The target was a glycosyl transferase from Alphaproteobacteria.

Target sequence: MTVAVIIASLGRPQTLLELVEDLGRQTRPADRIILSVTDSADLPEGIENLAGVEVVFGPKGLCAQRNTALDLLGEGHELIMFLDDDYVPSRFTVERAVRLMTDHPEIAGATGHLLLDGIGGAGISIAEARQALAEYDSGGVPPLIPYRDLAGLYGCNMIFRTRCIAGLRFDERLVLYGWQEDFDFASRAAERGRIVKTFSFAGVHRGIKSGRVSGFRFGYSQVANPLYLARKGTMTPRDAARLAMRNFFANHARAFRPEPWVDRAGRLRGNWFALLDLMTGRISPERILRLSPPPGRSQQKRRANRRES

Starting binder sequence: GKELIEFMKKNFKKAFEAGGLYYAENDKFEMAVYEDENGKIVIMIDSADELFPEVLISLVVSKEDFEKLVKILS

This is the structural model for those sequences.
């Protein structure tokens, strides 16, 4: 089966280069690699000269950039794989993902195993990621391992059967970073086959903290986006409530002792602003396009510190 | 080997062996364990939650160290 890889990227040209390098070292290379960006400044110099790498330009936003790449590809490949630009694959990732989808025609989409996930910490360096993967890869080709059903997929690494996503697009009302865009897309693909988690292919999610939106915007999305998906019917009301409440209570529980890499105060403010919008009928995923808290000393200090790192 | 699958069957709701792979799951966790081409043991444990799938453990250990760990935990 043929496979195309889609990578959306914004403002992280070195990170993007590191992923593309590791995709060039696969035991089974992707048939096409599509880099979806908004500006040539998002690309490292000379990346288009690499074999099988193509660049497409389009509107800003994770969903819009993935859709631009889907429009370019059409139905020309049997499999489509979405990778975040801070994903680091095993040497076997593409081989094993293709094998899984070949041997299991019932699967519409799959998320692989993460040896490390940097989202819960300060982030993982490329050296740490490559070292962990080198140890894992030294054991040879991993066995094909059973899979488990999921309600949605984890978007840092997803592979889909193209016929199962025919005519589907990411919902562009989920603007910017598009929180829960993966869940929405995968749950719609689930009408045409199983969506699963597997141990059969692996990588590292570095969880790079640069280029992220404000805690205020993200906290708003933590409430607005699950509600939107529940009303749309792609997330059950129970799952939307579990997701929103987990994040709401985590922000309150950690407000007095926040992690250095999480703007808990901003997220908490965003959570409450979304609840106010709910009460006034203004709540929507795209509202965050207009949410820019006035710069306070603490808010400017946090933004300056991110830029200084 | 056979001691591992018997332990997994005793402690998880669903457990089996296929093609040198040992798999188990319960309401909270799913686990996959296999011996790699170098004779080392690969151990992967994730959350079994369909909404919150999270990596918990991913290790490559020597067979000797794995046997010591099983002995400590039994």
């Amino acid at each position: 089966m043929t496979v195309a890889v889609i990578i959306a990227s914004l403002g992280r040209p070195q990170t993007l280069l590191e992923l593309v390098e590791d995709l060039g070292r696969q035991t089974r290379p992707a048939d096409r690699i599509i880099l979806s960006v908004t500006d040539s400044a998002d690309l490292p110099e000379g990346i288009e000269n690499l074999a099988g790498v193509e660049v497409v330009f389009g509107p800003k936003g994770l969903c819009a950039q993935r859709n631009t790449a889907l429009d370019l590809l059409g139905e020309g490949h049997e499999l489509i794989m979405f990778l975040d630009d801070d994903y680091v694959p095993s040497r076997f990732t593409v081989e094993r993902a293709v094998r899984l989808m070949t041997d299991h025609p019932e699967i519409a989409g799959a998320t692989g195993h993460l040896l490390l996930d940097g989202i819960g910490g300060a982030g993982i360096s490329i050296a740490e990621a490559r070292q962990a993967l080198a140890e894992y890869d030294s054991g040879g080709v991993p066995p094909l391992i059973p899979y488990r059903d999921l309600a949605g997929l984890y978007g840092c690494n997803m592979i889909f059967r193209t016929r199962c996503i025919a005519g589907l697009r990411f919902d562009e009302r989920l603007v910017l970073y598009g929180w829960q865009e993966d869940f929405d897309f995968a749950s719609r693909a689930a009408e045409r086959g199983r969506i699963v988690k597997t141990f059969s292919f692996a990588g590292v999610h570095r969880g790079i903290k640069s280029g992220r939106v404000s805690g205020f915007r993200f906290g708003y999305s933590q409430v607005a986006n699950p509600l939107y998906l529940a009303r749309k019917g792609t997330m059950t009301p129970r799952d939307a409530a579990r997701l929103a409440m987990r994040n709401f209570f985590a922000n309150h529980a950690r407000a007095f002792r926040p992690e250095p890499w999480v703007d808990r105060a901003g997220r908490l403010r965003g959570n409450w602003f979304a609840l106010l919008d709910l009460m006034t009928g203004r709540i929507s995923p795209e509202r965050i396009l207009r949410l820019s808290p006035p710069p306070g000393r603490s808010q400017q200090k946090r933004r300056a510190n991110r830029r200084e790192s | 080997g056979k001691e591992l699958i018997e332990f997994m069957k005793k402690n998880f709701k669903k457990a089996f062996e296929a093609g040198g792979l040992y798999y188990a799951e319960n309401d909270k966790f799913e686990m996959a364990v296999y011996e790699d081409e170098n004779g080392k043991i690969v151990i992967m444990i994730d959350s079994a939650d369909e909404l919150f799938p999270e990596v918990l453990i991913s290790l490559v250990v020597s067979k000797e160290d794995f046997e010591k760990l099983v002995k400590i935990l039994s």

All structures and mutational effects described here were computed, not measured in the laboratory.

In round 1, the binder received Met44Leu and Ser47Thr, and the modelled interface improved. Both positions lie in its third strand. Leu44 rested against target His113 and Phe199 just as methionine had, while neither serine nor threonine at 47 made lasting contact with the target. The less flexible leucine may have suited these two rings, although the paired mutations left the credit uncertain. Both were carried forward.

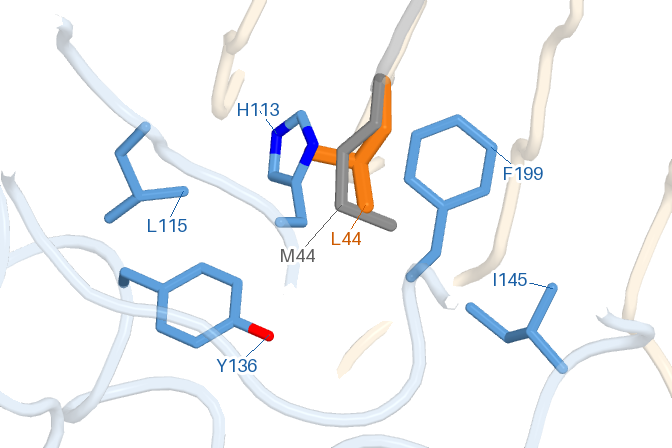
Met44Leu is shown near target His113 and Phe199, with the old side chain in gray, the new one in orange and target residues in blue. Only one of the repeated predictions is pictured each time, with dashes for its possible hydrogen bonds; only those that persist from model to model count as bonds in the text.

Round 2 combined Glu30Asn, Ala32Val and Ser58Thr and was computed to be unfavorable. In the binder's second strand, neutral Asn30 hydrogen-bonded to target Arg148 but lacked the glutamate's salt bridge to target Lys197. Val32, like alanine, lay against target Ile145 and Phe199. In the fourth strand, Thr58 kept a hydrogen bond to target His113 but lost one to the backbone of target Leu115. Either missing interaction could have mattered, and the set was discarded.

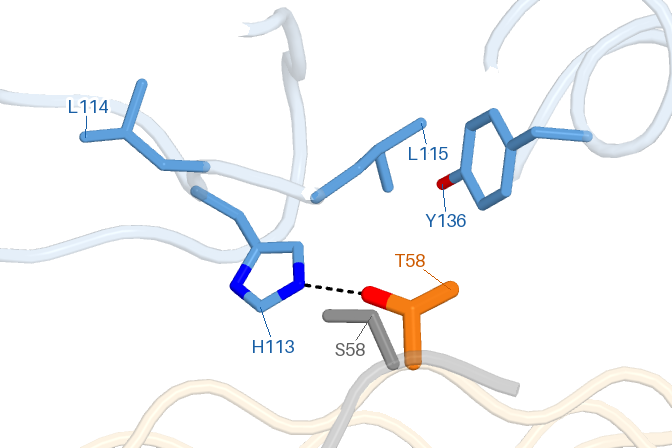
Ser58Thr is shown beside target His113, Leu114 and Leu115.

Round 3 tested Phe52Trp alone, which was predicted to be harmful. From a binder loop, phenylalanine had touched target Arg242, Leu243, Arg246 and Arg306. Tryptophan retained only Leu243 and Arg306, and the neighboring binder Leu51 also lost contact with Arg242. The larger ring apparently fitted less well among the leucine and the long arginine side chains, so Phe52 stayed.

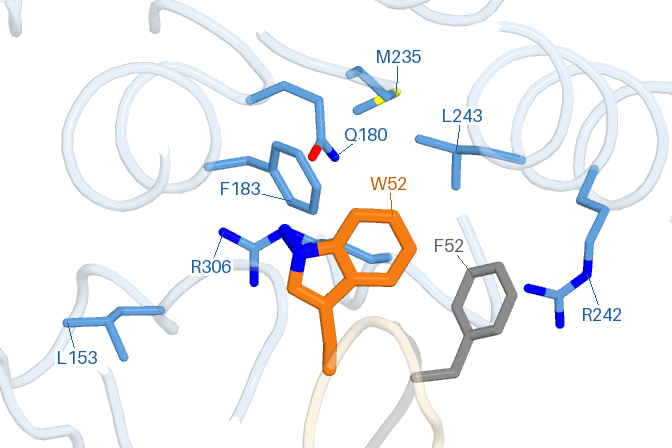
Phe52Trp is shown with target residues including Arg242, Leu243 and Arg306.

In round 4, Glu50Thr was predicted to be harmless, though no improvement. Both versions of this binder loop residue leaned on target Leu150, but a backbone-to-backbone hydrogen bond with target Ala151 disappeared with threonine. Neither that bond nor the negative charge seemed essential in this setting. The best design so far kept Glu50.

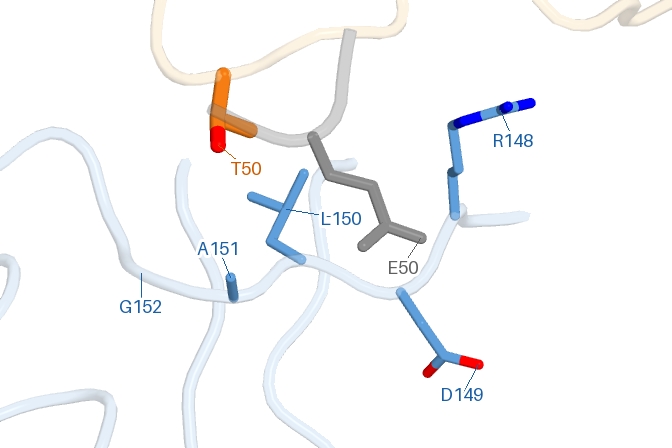
Glu50Thr is shown along the target loop from Arg148 to Gly152.

Round 5 introduced Asp36Asn, Leu56Asn and Glu67Lys, and the modelled interaction got stronger. Binder residue 36 touched target Gly139 before and after, and residue 67, in the second helix, had no persistent target contact in either form. In the fourth strand, Asn56 grazed target Leu114, Leu115 and Asp117, where leucine had found no regular partner. Elsewhere, binder Glu50 exchanged its backbone hydrogen bond to target Ala151 for one made by its side chain. These small changes did not single out a cause, and all three mutations were kept.

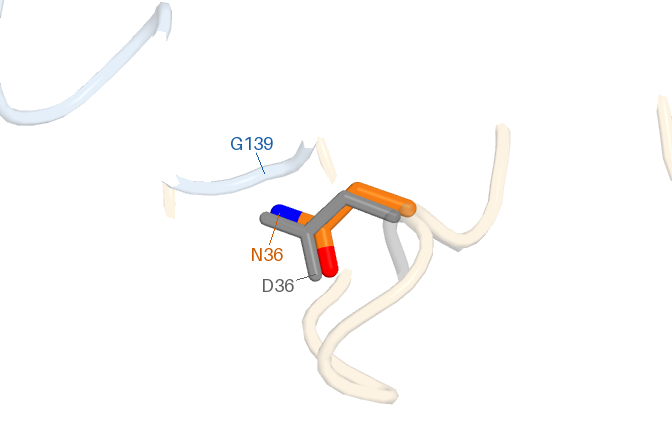
Asp36Asn is shown next to target Gly139.

With Tyr23Phe, Ala48Gln and Ile57Gln in round 6, the modelled interface deteriorated sharply. In the binder's first strand, residue 23 stayed on target Phe199 but traded target Pro146 for Ile145. Gln48 and Gln57 formed hydrogen bonds to target Arg148 and His113, respectively, which their predecessors had only brushed. However, binder Glu30 lost its salt bridge to target Lys197, and binder Asp46 lost its hydrogen bond to His113. The new bonds may have come at the expense of more valuable ones, and the mutations were dropped.

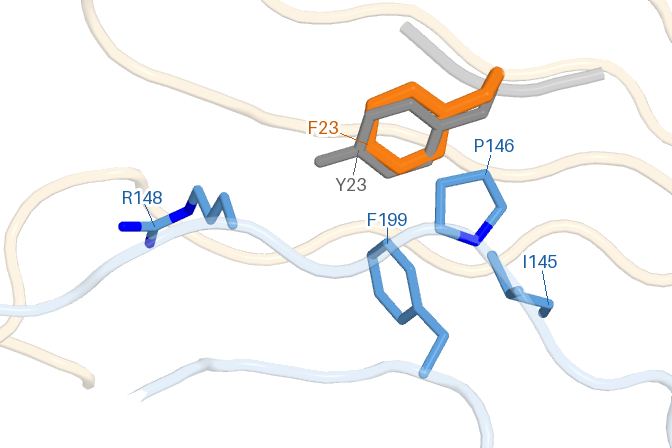
Tyr23Phe is shown among target Ile145, Pro146, Arg148 and Phe199.

The round 7 variant, carrying Asp46His, Ala48Glu and Phe52Asp, was expected to be a weaker binder. His46 and Glu48 both engaged target Arg148, but the aspartate's salt bridge to target Lys197 and hydrogen bond to target His113 were gone. Asp52 held none of the phenylalanine's contacts with target Arg242, Leu243 and Arg246, suggesting that a complementary charge could not replace the ring. The binder also shifted on the target, which made the causes harder to separate. Nothing was retained.

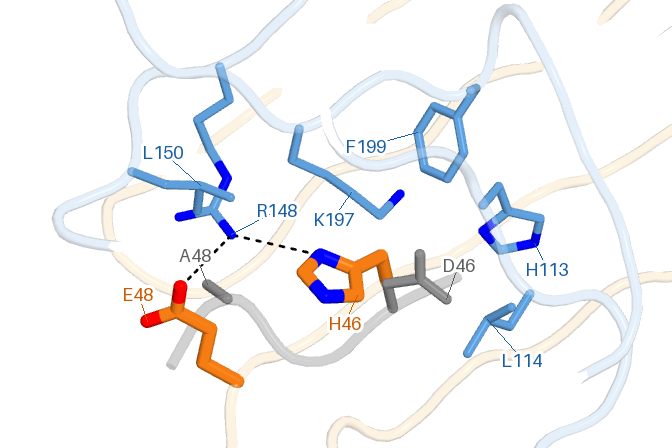
Asp46His and Ala48Glu are shown near target His113, Arg148, Lys197 and Phe199.

Round 8 restored a starting residue with Thr47Ser, which was computed to be highly favorable. Neither side chain had sustained contact with the target, so the effect was probably indirect. Binder Glu50 gained a hydrogen bond to the backbone of target Gly152, and binder Asn56 gained one to that of target Leu114. Removing threonine's methyl group may have let the third strand and the following loop settle differently. The result also suggested that Leu44 had supplied the gain in round 1. Ser47 became part of the best design so far.

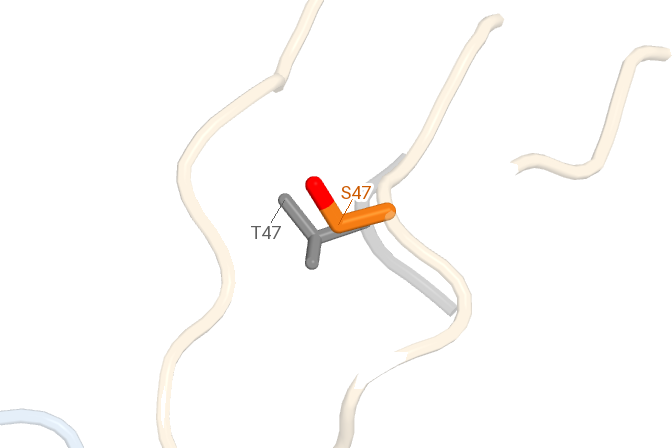
Thr47Ser is shown with no target residue close enough to be drawn.

In round 9, Ala48Trp and Pro53Tyr made the modelled interaction much weaker. Trp48 lay against target Leu150 and Tyr154 instead of skimming Arg148, and Tyr53 met target Leu114 where proline had met Arg307. Between them, binder Glu50 lost its contact with Leu150 and its hydrogen bond to target Ala151. Two bulky rings and the loss of a rigid proline plausibly distorted this binder loop, and the pair was rejected.

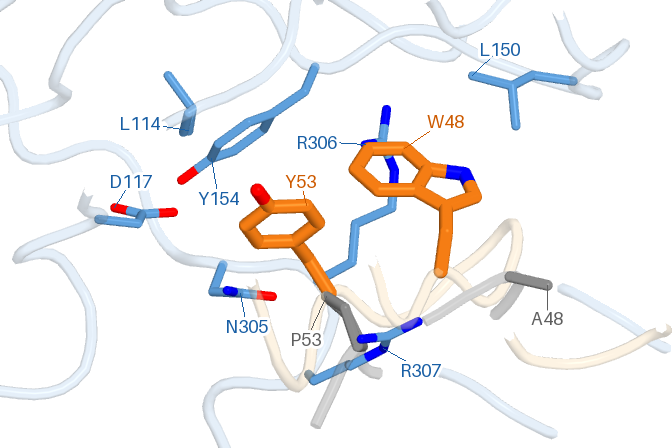
Pro53Tyr and Ala48Trp are shown near target Leu114, Leu150, Tyr154 and Arg307.

Round 10 made the single mutation Glu30Asp, and it was predicted to be harmful. Aspartate still touched target Arg148 and Phe199, but its salt bridge went to Arg148 instead of target Lys197. Since the charge was unchanged, the likely issue was reach: glutamate is longer by one methylene group. Glu30 remained.

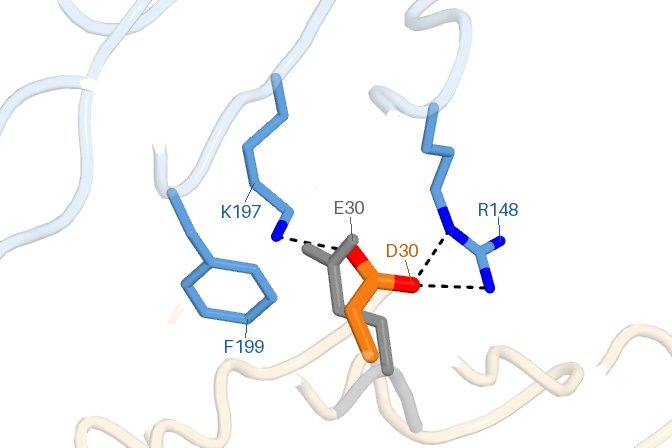
Glu30Asp is shown with target Arg148, Lys197 and Phe199.

Asp27Trp, Glu30Lys and Asn38Leu followed in round 11, and the modelled interface deteriorated. Binder loop position 27 had no stable target partner with either residue. Lys30 gave up the salt bridge to target Lys197 and placed a positive charge beside target Arg148. Leu38, in another loop, touched target Ser138 and Gly139 but could not reproduce asparagine's hydrogen bond to the Ser138 backbone. The charge reversal was a plausible cause, though not an isolated one, and all three were set aside.

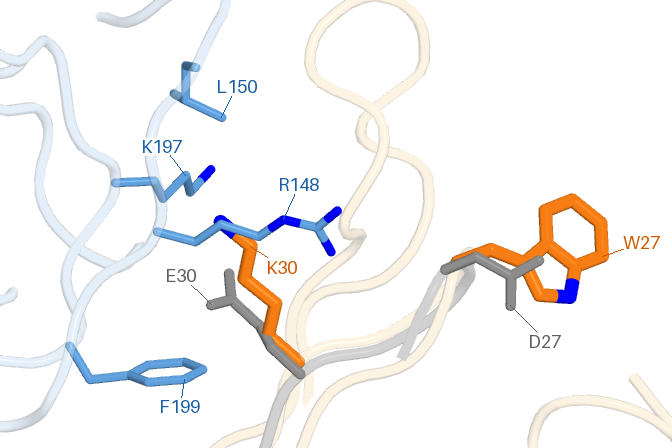
Glu30Lys and Asp27Trp are shown with target Arg148, Leu150, Lys197 and Phe199.

In round 12, Glu30Ile was computed to be strongly unfavorable. Isoleucine contacted target Arg148, Lys197 and Phe199, but a hydrocarbon side chain cannot pair with the lysine's charge. Binder Glu50 also lost its hydrogen bond to target Gly152. Nonpolar contact appeared to be a poor substitute for an acid at this basic patch, and the mutation was not kept.

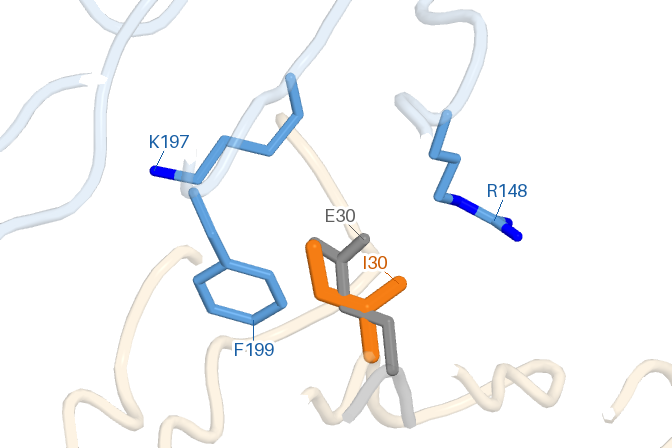
Glu30Ile is shown beside target Arg148, Lys197 and Phe199.

Round 13 brought Met8Leu, Asn26Asp and Asn36Asp, which left the modelled interaction essentially unchanged. Binder positions 8, in the first helix, and 26, in a loop, made no consistent target contact before or after. Asp36 touched target Gly139 as asparagine had, hinting that Asn36 had contributed little in round 5. The best design so far stood.

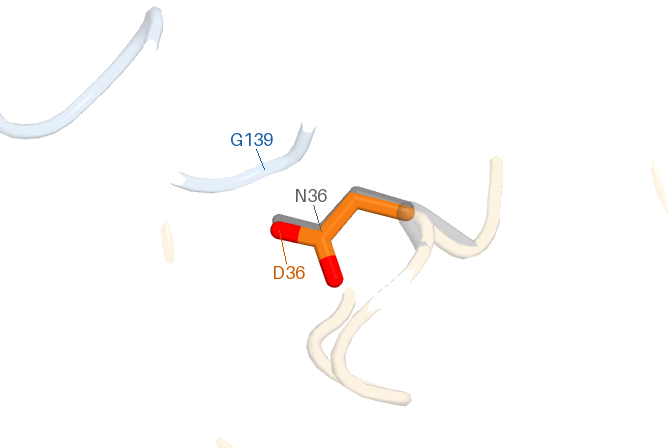
Asn36Asp is shown alongside target Gly139.

With Glu30Met and Ala32Ile, the round 14 variant was expected to be a much weaker binder. Met30 lay against target Arg148, Lys197 and Phe199 without a salt bridge. Ile32 kept alanine's partners, target Ile145 and Phe199, but binder Tyr23 lost target Pro146, and binder Tyr34 lost target Pro142 and Ile145. The larger residue at 32 may have displaced the tyrosines, compounding the loss of the acid. Neither mutation was adopted.

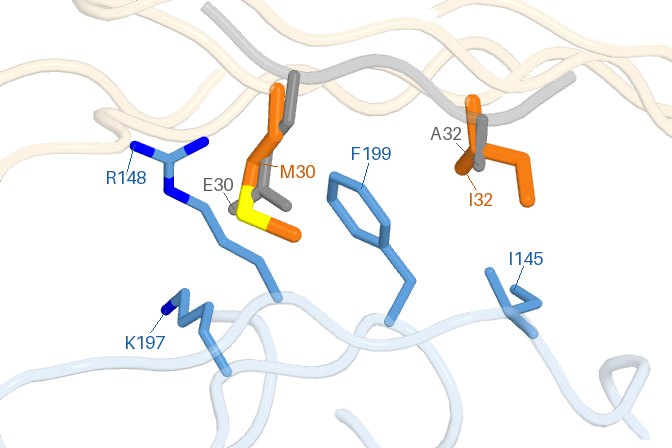
Glu30Met and Ala32Ile are shown among target Ile145, Arg148, Lys197 and Phe199.

Round 15 combined Ala48Arg, Glu54Asp and Ser58Asp and was predicted to be very harmful. Arg48 gained a backbone hydrogen bond with target Arg148 but brought two positive charges together. In the same binder loop, Asp54 preserved the salt bridge to target Arg246. Asp58 stayed against target Leu115 but lacked serine's hydrogen bond to target His113. Repulsion and the missing bond could both have contributed, and the set was discarded.

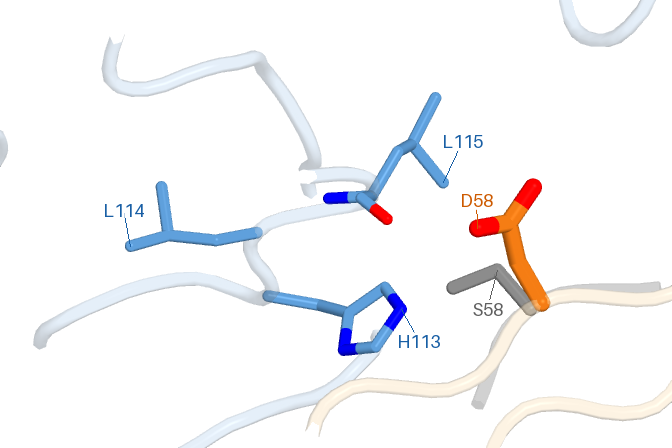
Ser58Asp is shown near target His113, Leu114 and Leu115.

The best design overall came from round 8 and differed from the start by Asp36Asn, Met44Leu, Leu56Asn and Glu67Lys. Its interface was modelled with confidence, and it was expected to be a much stronger binder than the starting design.

Final binder sequence: GKELIEFMKKNFKKAFEAGGLYYAENDKFEMAVYENENGKIVILIDSADELFPEVNISLVVSKEDFKKLVKILS

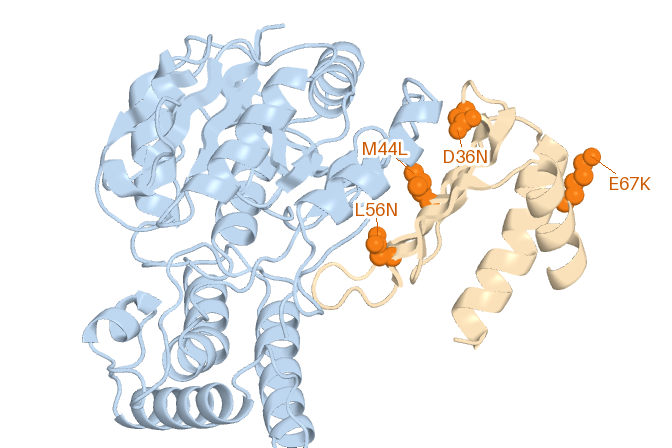
The whole final complex is shown with the target in pale blue, the binder in pale orange and the side chains that differ from the start as orange spheres.

For this target, the predictions favored a binder sheet that combined acids with nonpolar contacts. The clearest preference was for binder Glu30, which joined Asp46 in pairing with target Lys197. Binder Tyr23, Ala32, Tyr34 and Leu44 covered the surface around target Ile145 and Phe199, while the small polar residues Asn38, Asn56 and Ser58 hydrogen-bonded to target Ser138, Leu114 and His113, respectively. At binder position 47, serine was strongly preferred to threonine despite having no direct partner. In the following loop, Phe52 supplied a suitably sized ring against target Leu243, flanked by binder Asp49 and Glu54, which paired with target Arg242 and Arg246.

The predictions disfavored shortening Glu30 or removing its negative charge, as well as enlarging Phe52. Larger residues at binder positions 32 and 48, aspartate at 52, and replacements of Asp46 or Ser58 also fared poorly, although they were tested only alongside other mutations. New contacts generally did not pay in the models when established salt bridges and hydrogen bonds were lost in exchange.